A phenylalanine sits on a helix of the target, a CdiI immunity protein domain-containing protein from Pseudomonadota, within a site rich in acidic side chains. The binder is a nanobody.

Target sequence: MVNKILTDIDSEISKPGFFDFFTGLDSDDVLDKRDAASFDDLWMQSFNDVDGLALSADDKNFLDSIREKVFKLSFRASGNSDIAGRVSDDIELISKSMLAGKSDSWPIKVLWDIYKKGGFPC

Starting nanobody: QVQLVESGGGLVQAGGSLRLSCAASGFTVSGYMMNWFRRAPGKEREFVAAISTIGDRPFYTDSVQGRFTISRDHAKNTVSLQMNSLRPEDTAVYYCAAEATRRGSRKKYWGQGTRVTVSA

Folding the sequences together gives this model.
């Protein structure tokens, strides 16, 4: 049985046009902003906070499928494999943060909420 | 000072296998999203495969899914592409590429390419 948190995330990222905001986005500019210490330090701290989270085999397999899906969708929309890799890593961090009960944490407020309103977090 | 050097290309019959290797110098592959692209005669360069910085997660274009495997050897500072069940359509020059994904300069590095020819 896959956790509903994961199936809800999958439903959101699967909506038509979810990644349309990449049209006209300057990939180099947004990647530079993501690489800034003020952003990257919080991202890495948040990743470390949930890195030890135990996942069921079903949840792990489903999360892997979400990562593959968002890579392909965001690559199609952006034309940039580095962007697509960042999106996949973000979705994993968001998913683990929600599964860990950290729904009010930085990954939700700064990553997930931005994605849901149609933007690339930077 | 940064270099990516591809090797392992050659002539192979359809159905055969080749293993491409990409040796990096001047940087550590662990800090980069490593990619394989290819350019077939008369066509534009296309994405083939990538391996993520976090968790070494592979990604593939649909036409190679299930036949190609990308891998990273952190100790040897290399990235490889195992190509099985090769088809004439896989004939191309294959390029290794890297772009920083964390805290790096936003430099894009490309290898010189290695030629793969798949005969019918």
């Amino acid at each position: 049985m896959v956790n509903k948190i994961l199936t809800d995330i999958d439903s959101e990222i699967s909506k038509p046009g979810f990644f349309d905001f990449f049209t006209g986005l300057d990939s180099d500019d947004v990647l530079d902003k993501r690489d800034a210490a003020s952003f990257d330090d919080l991202w890495m701290q948040s990743f470390n906070d949930v890195d030890g989270l135990a996942l069921s085999a079903d949840d792990k397999n489903f999360l892997d499928s979400i990562r593959e899906k968002v890579f392909k969708l965001s690559f199609r929309a952006s034309g940039n494999s580095d962007i697509a890799g960042r999106v996949s890593d973000d979705i994993e961090l968001i998913s683990k943060s929600m599964l860990a009960g950290k729904s009010d944490s930085w990954p939700i407020k700064v990553l997930w909420d931005i994605y849901k309103k149609g933007g690339f977090p930077c | 000072q940064v270099q990516l050097v591809e090797s392992g290309g050659g002539l192979v019959q359809a159905g055969g296998s080749l293993r491409l290797s990409c040796a990096a110098s001047g940087f550590t592959v662990s800090g980069y999203m490593m990619n394989w692209f290819r350019r077939a005669p008369g066509k534009e360069r296309e994405f083939v495969a990538a391996i993520s910085t976090i968790g070494d997660r592979p990604f593939y274009t649909d036409s190679v899914q299930g036949r190609f495997t990308i891998s990273r050897d952190h100790a040897k500072n290399t990235v490889s592409l195992q190509m099985n069940s090769l088809r004439p359509e896989d004939t191309a020059v294959y390029y290794c590429a890297a772009e920083a994904t964390r805290r790096g300069s936003r430099k894009k590095y490309w290898g010189q390419g290695t030629r793969v020819t798949v005969s019918a």

That phenylalanine is target F71; numbering runs sequentially along each chain, not by an antibody scheme. All structures and binding outcomes here are computed, not measured. Each step makes swaps in the parent, the best design so far.

Q: What does R57Y/T101W/R103K do? Binder R57, in CDR2, forms salt bridges with target D64 and E92 and lies against R67. In CDR3, T101 grazes target D35 and R86, while R103 pairs with target D40 and D41.

A: The trio is predicted to be tolerated, without gain, so the parent stays. Y57 hydrogen-bonds to the target's D64 backbone and W101 to target D32, but K103 finds no lasting partner. The new bonds may offset the lost salt bridges.

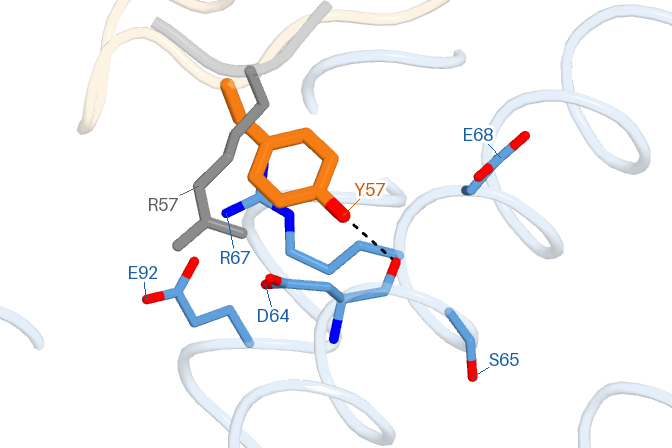
R57Y with target D64, S65, R67, E68 and E92; the old side chain is gray, the new one orange and the target's residues blue. Each close-up shows one of several predicted models, with close polar atoms joined by dashes; some don't hold up in repeat predictions, and the text doesn't count them.

Q: How does A100G fare? This CDR3 alanine only brushes target R86.

A: The predicted effect is strongly positive, and this becomes the parent. G100 merely skims target D82, but neighboring binder E99 leaves that like-charged residue for target N80 and S81. Glycine's flexibility may let the loop ease the repulsion.

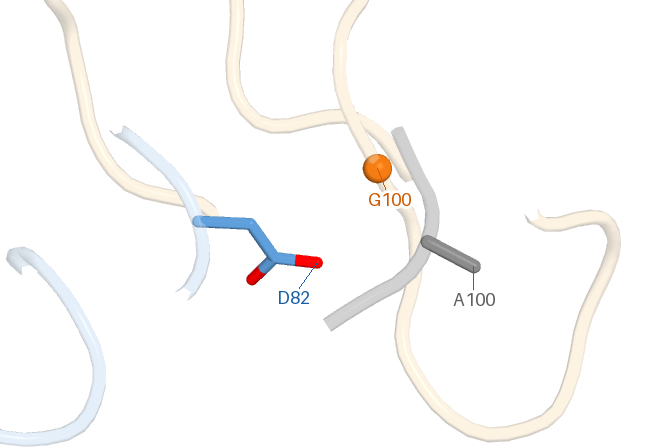
A100G beside target D82.

Q: What about K107R, at a CDR3 position with no stable target contact?

A: The predicted effect is neutral, and the swap is dropped. Binder R103 gains a hydrogen bond to the target's D35 backbone, but R107 keeps the same charge and remains unengaged, which probably explains the tie.

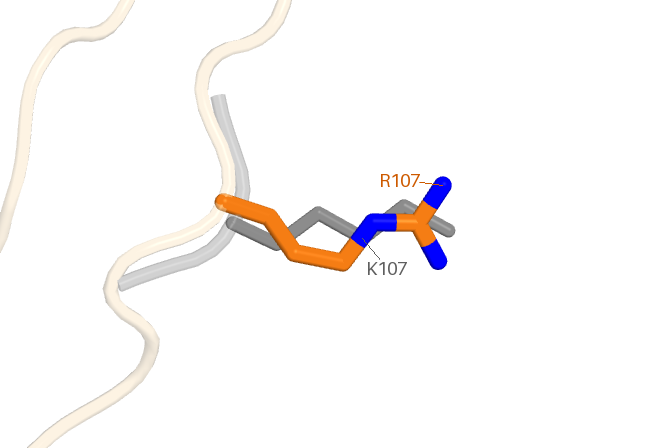
K107R, with no target residue near enough to draw.

Q: What comes of M33L/T53R/K107R? Binder M33, in CDR1, rests on target F71, S81 and D82; neither T53, in CDR2, nor K107 has a steady partner.

A: The set is expected neither to help nor to hurt, and the parent stands. R53 pairs with target D40 but nears positive R86, L33 keeps only target S81, and binder E99 returns toward target D82. Gains and losses plausibly cancel.

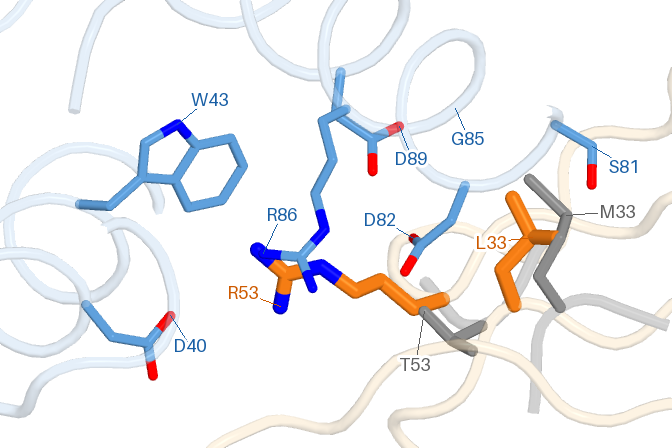
M33L/T53R with target D40, W43, S81, D82, G85, R86 and D89.

Q: What does R57V do alone? The parent's R57 pairs with target E92 while leaning on like-charged R67.

A: It is expected to hurt and is discarded. Valine still touches target R67 but cannot pair with E92, and binder E99 again approaches target D82. Those costs may outweigh separating two arginines.

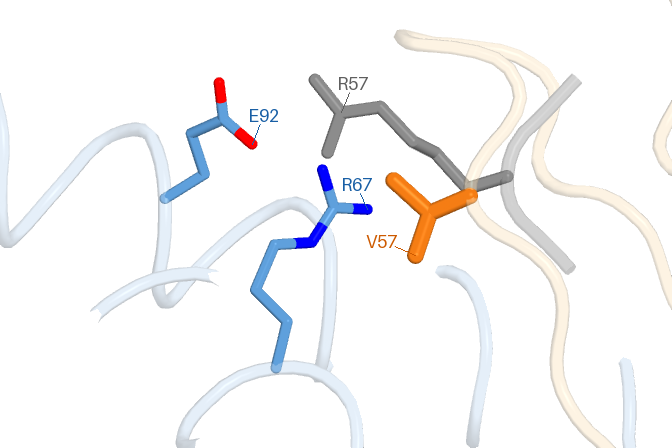
R57V with target R67 and E92.

Q: How about T53R/E99F? Binder T53 is unengaged, while E99, in CDR3, touches target N80 and hydrogen-bonds to S81.

A: The pair is predicted to be tolerated but is not kept. R53 bridges to target D40 and presses against R86, and F99 lies on target D82. The new contacts may just repay the lost hydrogen bonds.

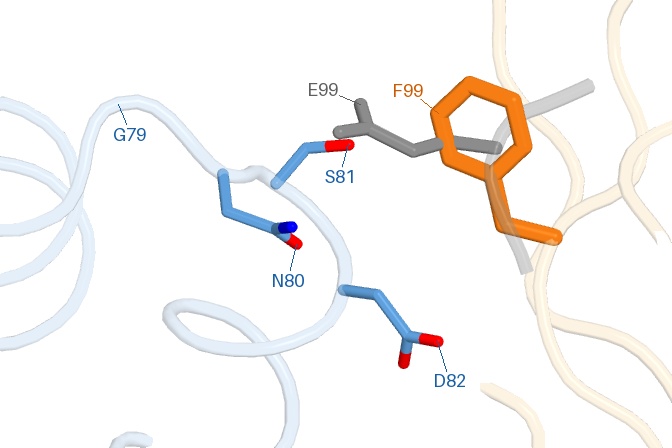
E99F with target G79, N80, S81 and D82.

Q: What follows from T53R/R57V/T101S? Binder T53 lacks a partner, R57 meets target R67 and E92, and T101 lightly touches target D35, D82 and R86.

A: The combination is predicted to be advantageous and is carried forward. V57 stays on target R67, R53 nears target R86, and S101 makes little contact. Binder I54 gains a backbone hydrogen bond to target R67 and contact with D89, while M33 reaches target G85. The loops may seat better together, though no single swap can take the credit.

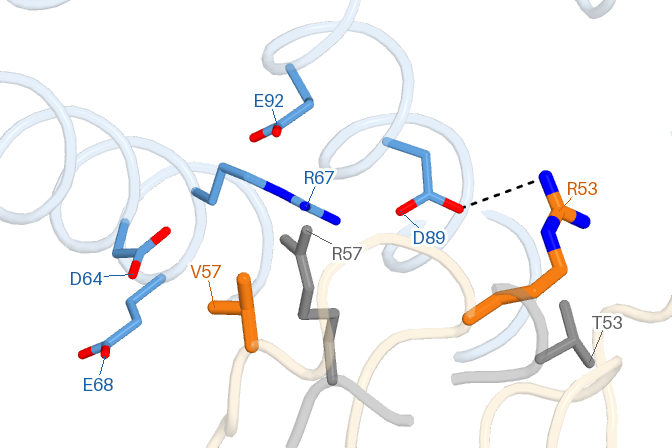
T53R/R57V with target D64, R67, E68, D89 and E92.

Q: What does P58I change? This CDR2 proline only grazes target E68.

A: It is predicted to be severely damaging, so proline stays. I58 has no lasting contact, and binder R102 loses target M44. These small changes hardly explain the result; proline's rigid ring may support the loop's shape.

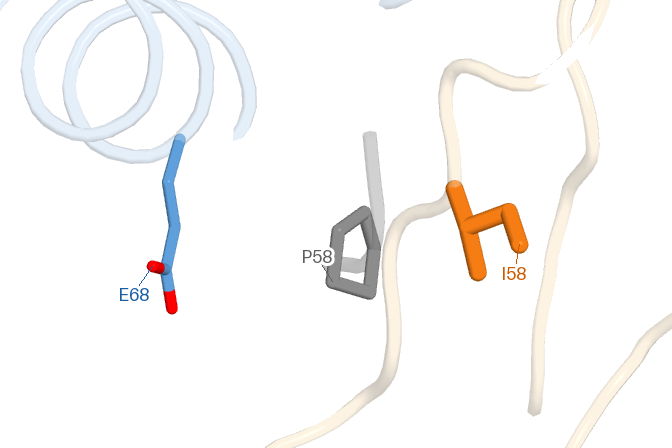
P58I beside target E68.

Q: And S52F? Binder S52, also in CDR2, sits just within reach of target R67 and D89.

A: The predicted effect is strongly negative, and serine is retained. F52 contacts target R67, F71 and S88, while binder F59 loses its hold on S88. The bulky ring probably crowds an occupied space.

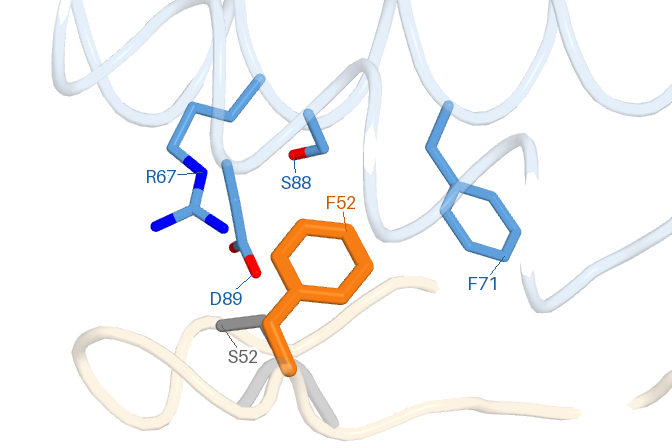
S52F with target R67, F71, S88 and D89.

Q: What happens with G100A, which restores the starting residue? The glycine now brushes target D82 and R86.

A: The reversal is expected to help, giving a new parent. A100 has no steady contact, but binder R53 trades its proximity to target R86 for a salt bridge with D40. Binder R106 gains bonds to target D35 and the L31 backbone. The preference here evidently depends on context: after T53R/R57V/T101S, a stiffer loop may suit the pose.

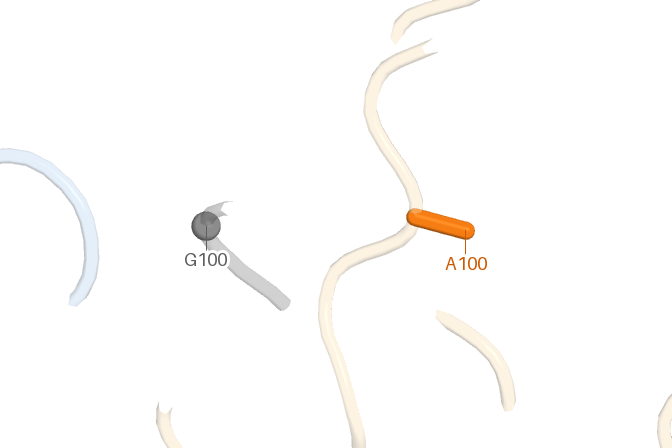
G100A, with the old binder laid onto the new pose and no target residue near enough to draw.

Q: How does G104K fare? This CDR3 glycine skims target D32.

A: Lysine is predicted to be tolerated, and the parent is unchanged. K104 finds no stable partner despite the acidic surface. Binder R106 exchanges a salt bridge with target D35 for one with D28, perhaps an even trade.

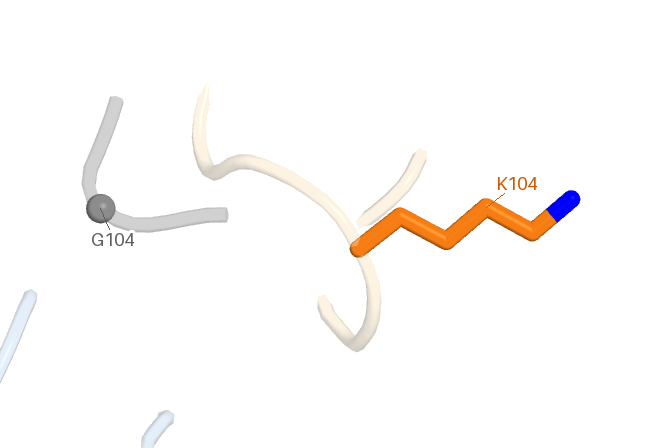
G104K, with the old binder overlaid on the new pose and no target residue within drawing range.

Q: What does M33L/E99F do? Binder M33 touches target S81 and G85. Binder E99 pairs with target R86 but lies near acidic D35 and D82.

A: Together they have a positive predicted effect, and both are kept. L33 rests on target G85 and F99 on target D82. Binder S101 gains a hydrogen bond to target D32, and R106 replaces binder K108 as the salt-bridge partner of target D82. Removing a negative charge among aspartates may help, though neither swap is isolated and each appears in an earlier neutral set.

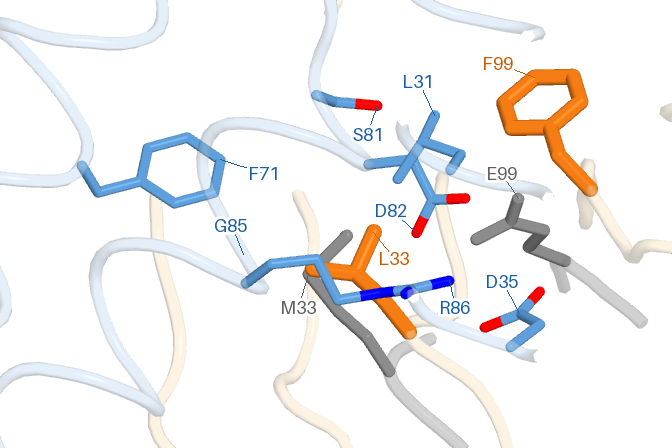
M33L/E99F with target L31, D35, F71, S81, D82, G85 and R86.

Q: What about L33M/V57R/K108E? Binder L33 meets target G85, V57 meets target R67, and K108, in CDR3, grazes target D28.

A: This set is predicted to be damaging and is left behind. M33 adds target F71 and S81, while E108 is unengaged. R57 regains target E92 but sits near positive R67 and K96, and binder I54 loses its contacts with target R67 and D89. Unsettling CDR2 is one possible cause, but the blame cannot be apportioned.

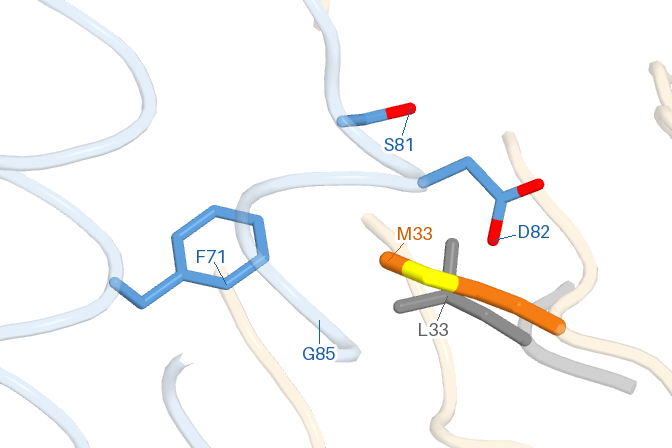
L33M with target F71, S81, D82 and G85.

Q: What results from F59R? This CDR2 phenylalanine lies against target E68, F71 and S88.

A: The swap is expected to hurt badly and is rejected. The complex can no longer be modelled reliably, so no new contacts can be described. A flexible, charged side chain probably cannot replace the ring against target F71.

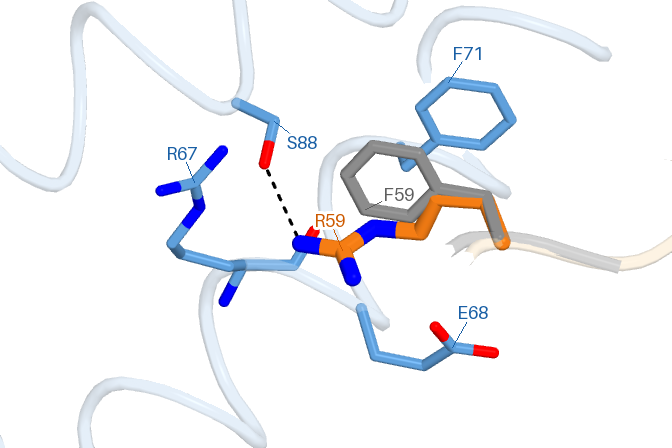
F59R with target R67, E68, F71 and S88.

Q: What does G104Y do? Binder G104 still makes only glancing contact with target D32.

A: The predicted effect is negative, so glycine remains. Y104 makes no lasting contact, and binder R106 slips off target D32. Since lysine is tolerated here in an earlier parent, the ring's bulk is a likelier cause than the loss of glycine.

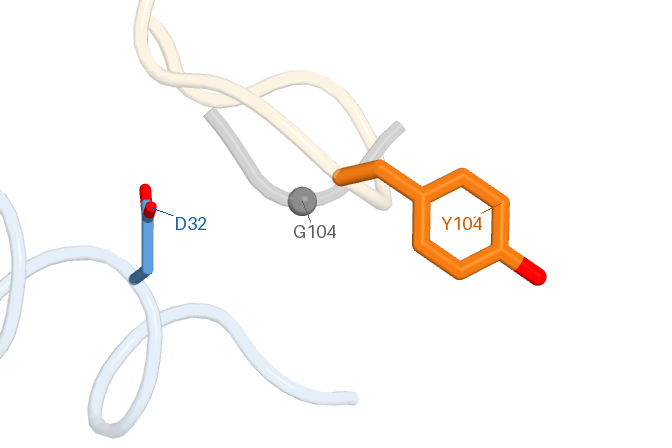
G104Y beside target D32.

The best design overall carries M33L/T53R/R57V/E99F/T101S. It is predicted to be far better than the start, with a confidently modelled interface.

Final nanobody: QVQLVESGGGLVQAGGSLRLSCAASGFTVSGYLMNWFRRAPGKEREFVAAISRIGDVPFYTDSVQGRFTISRDHAKNTVSLQMNSLRPEDTAVYYCAAFASRRGSRKKYWGQGTRVTVSA

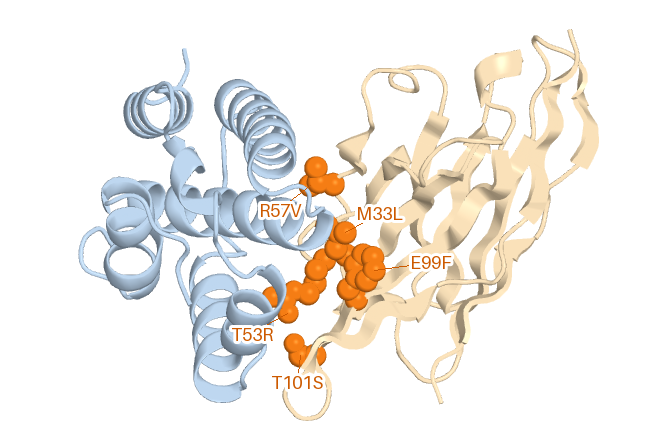
The whole final complex, with the target pale blue, the binder pale orange and side chains that differ from the start as orange spheres.

Against this target, the predictions favor aromatic cover for target F71, supplied by binder F59 and framework F47. Binder I54 adds a hydrophobic side chain against target W43, M44 and F47. Uncharged L33, V57 and F99 meet target G85, R67 and D82 respectively, but are favored only in combinations; R57V alone is expected to hurt.

Around that core, the models favor matched polar partners. Binder R53 pairs with target D40, R106 with target D35 and D82, and D62 with target K72. Binder S101 hydrogen-bonds to target D32 and D35, and N35 to target S81.

The predictions argue against aromatic bulk at binder positions 52 and 104, trading P58 for isoleucine, and putting arginine at 59. They favor either glycine or alanine at position 100 depending on the other swaps, so an earlier choice is worth revisiting once its surroundings change.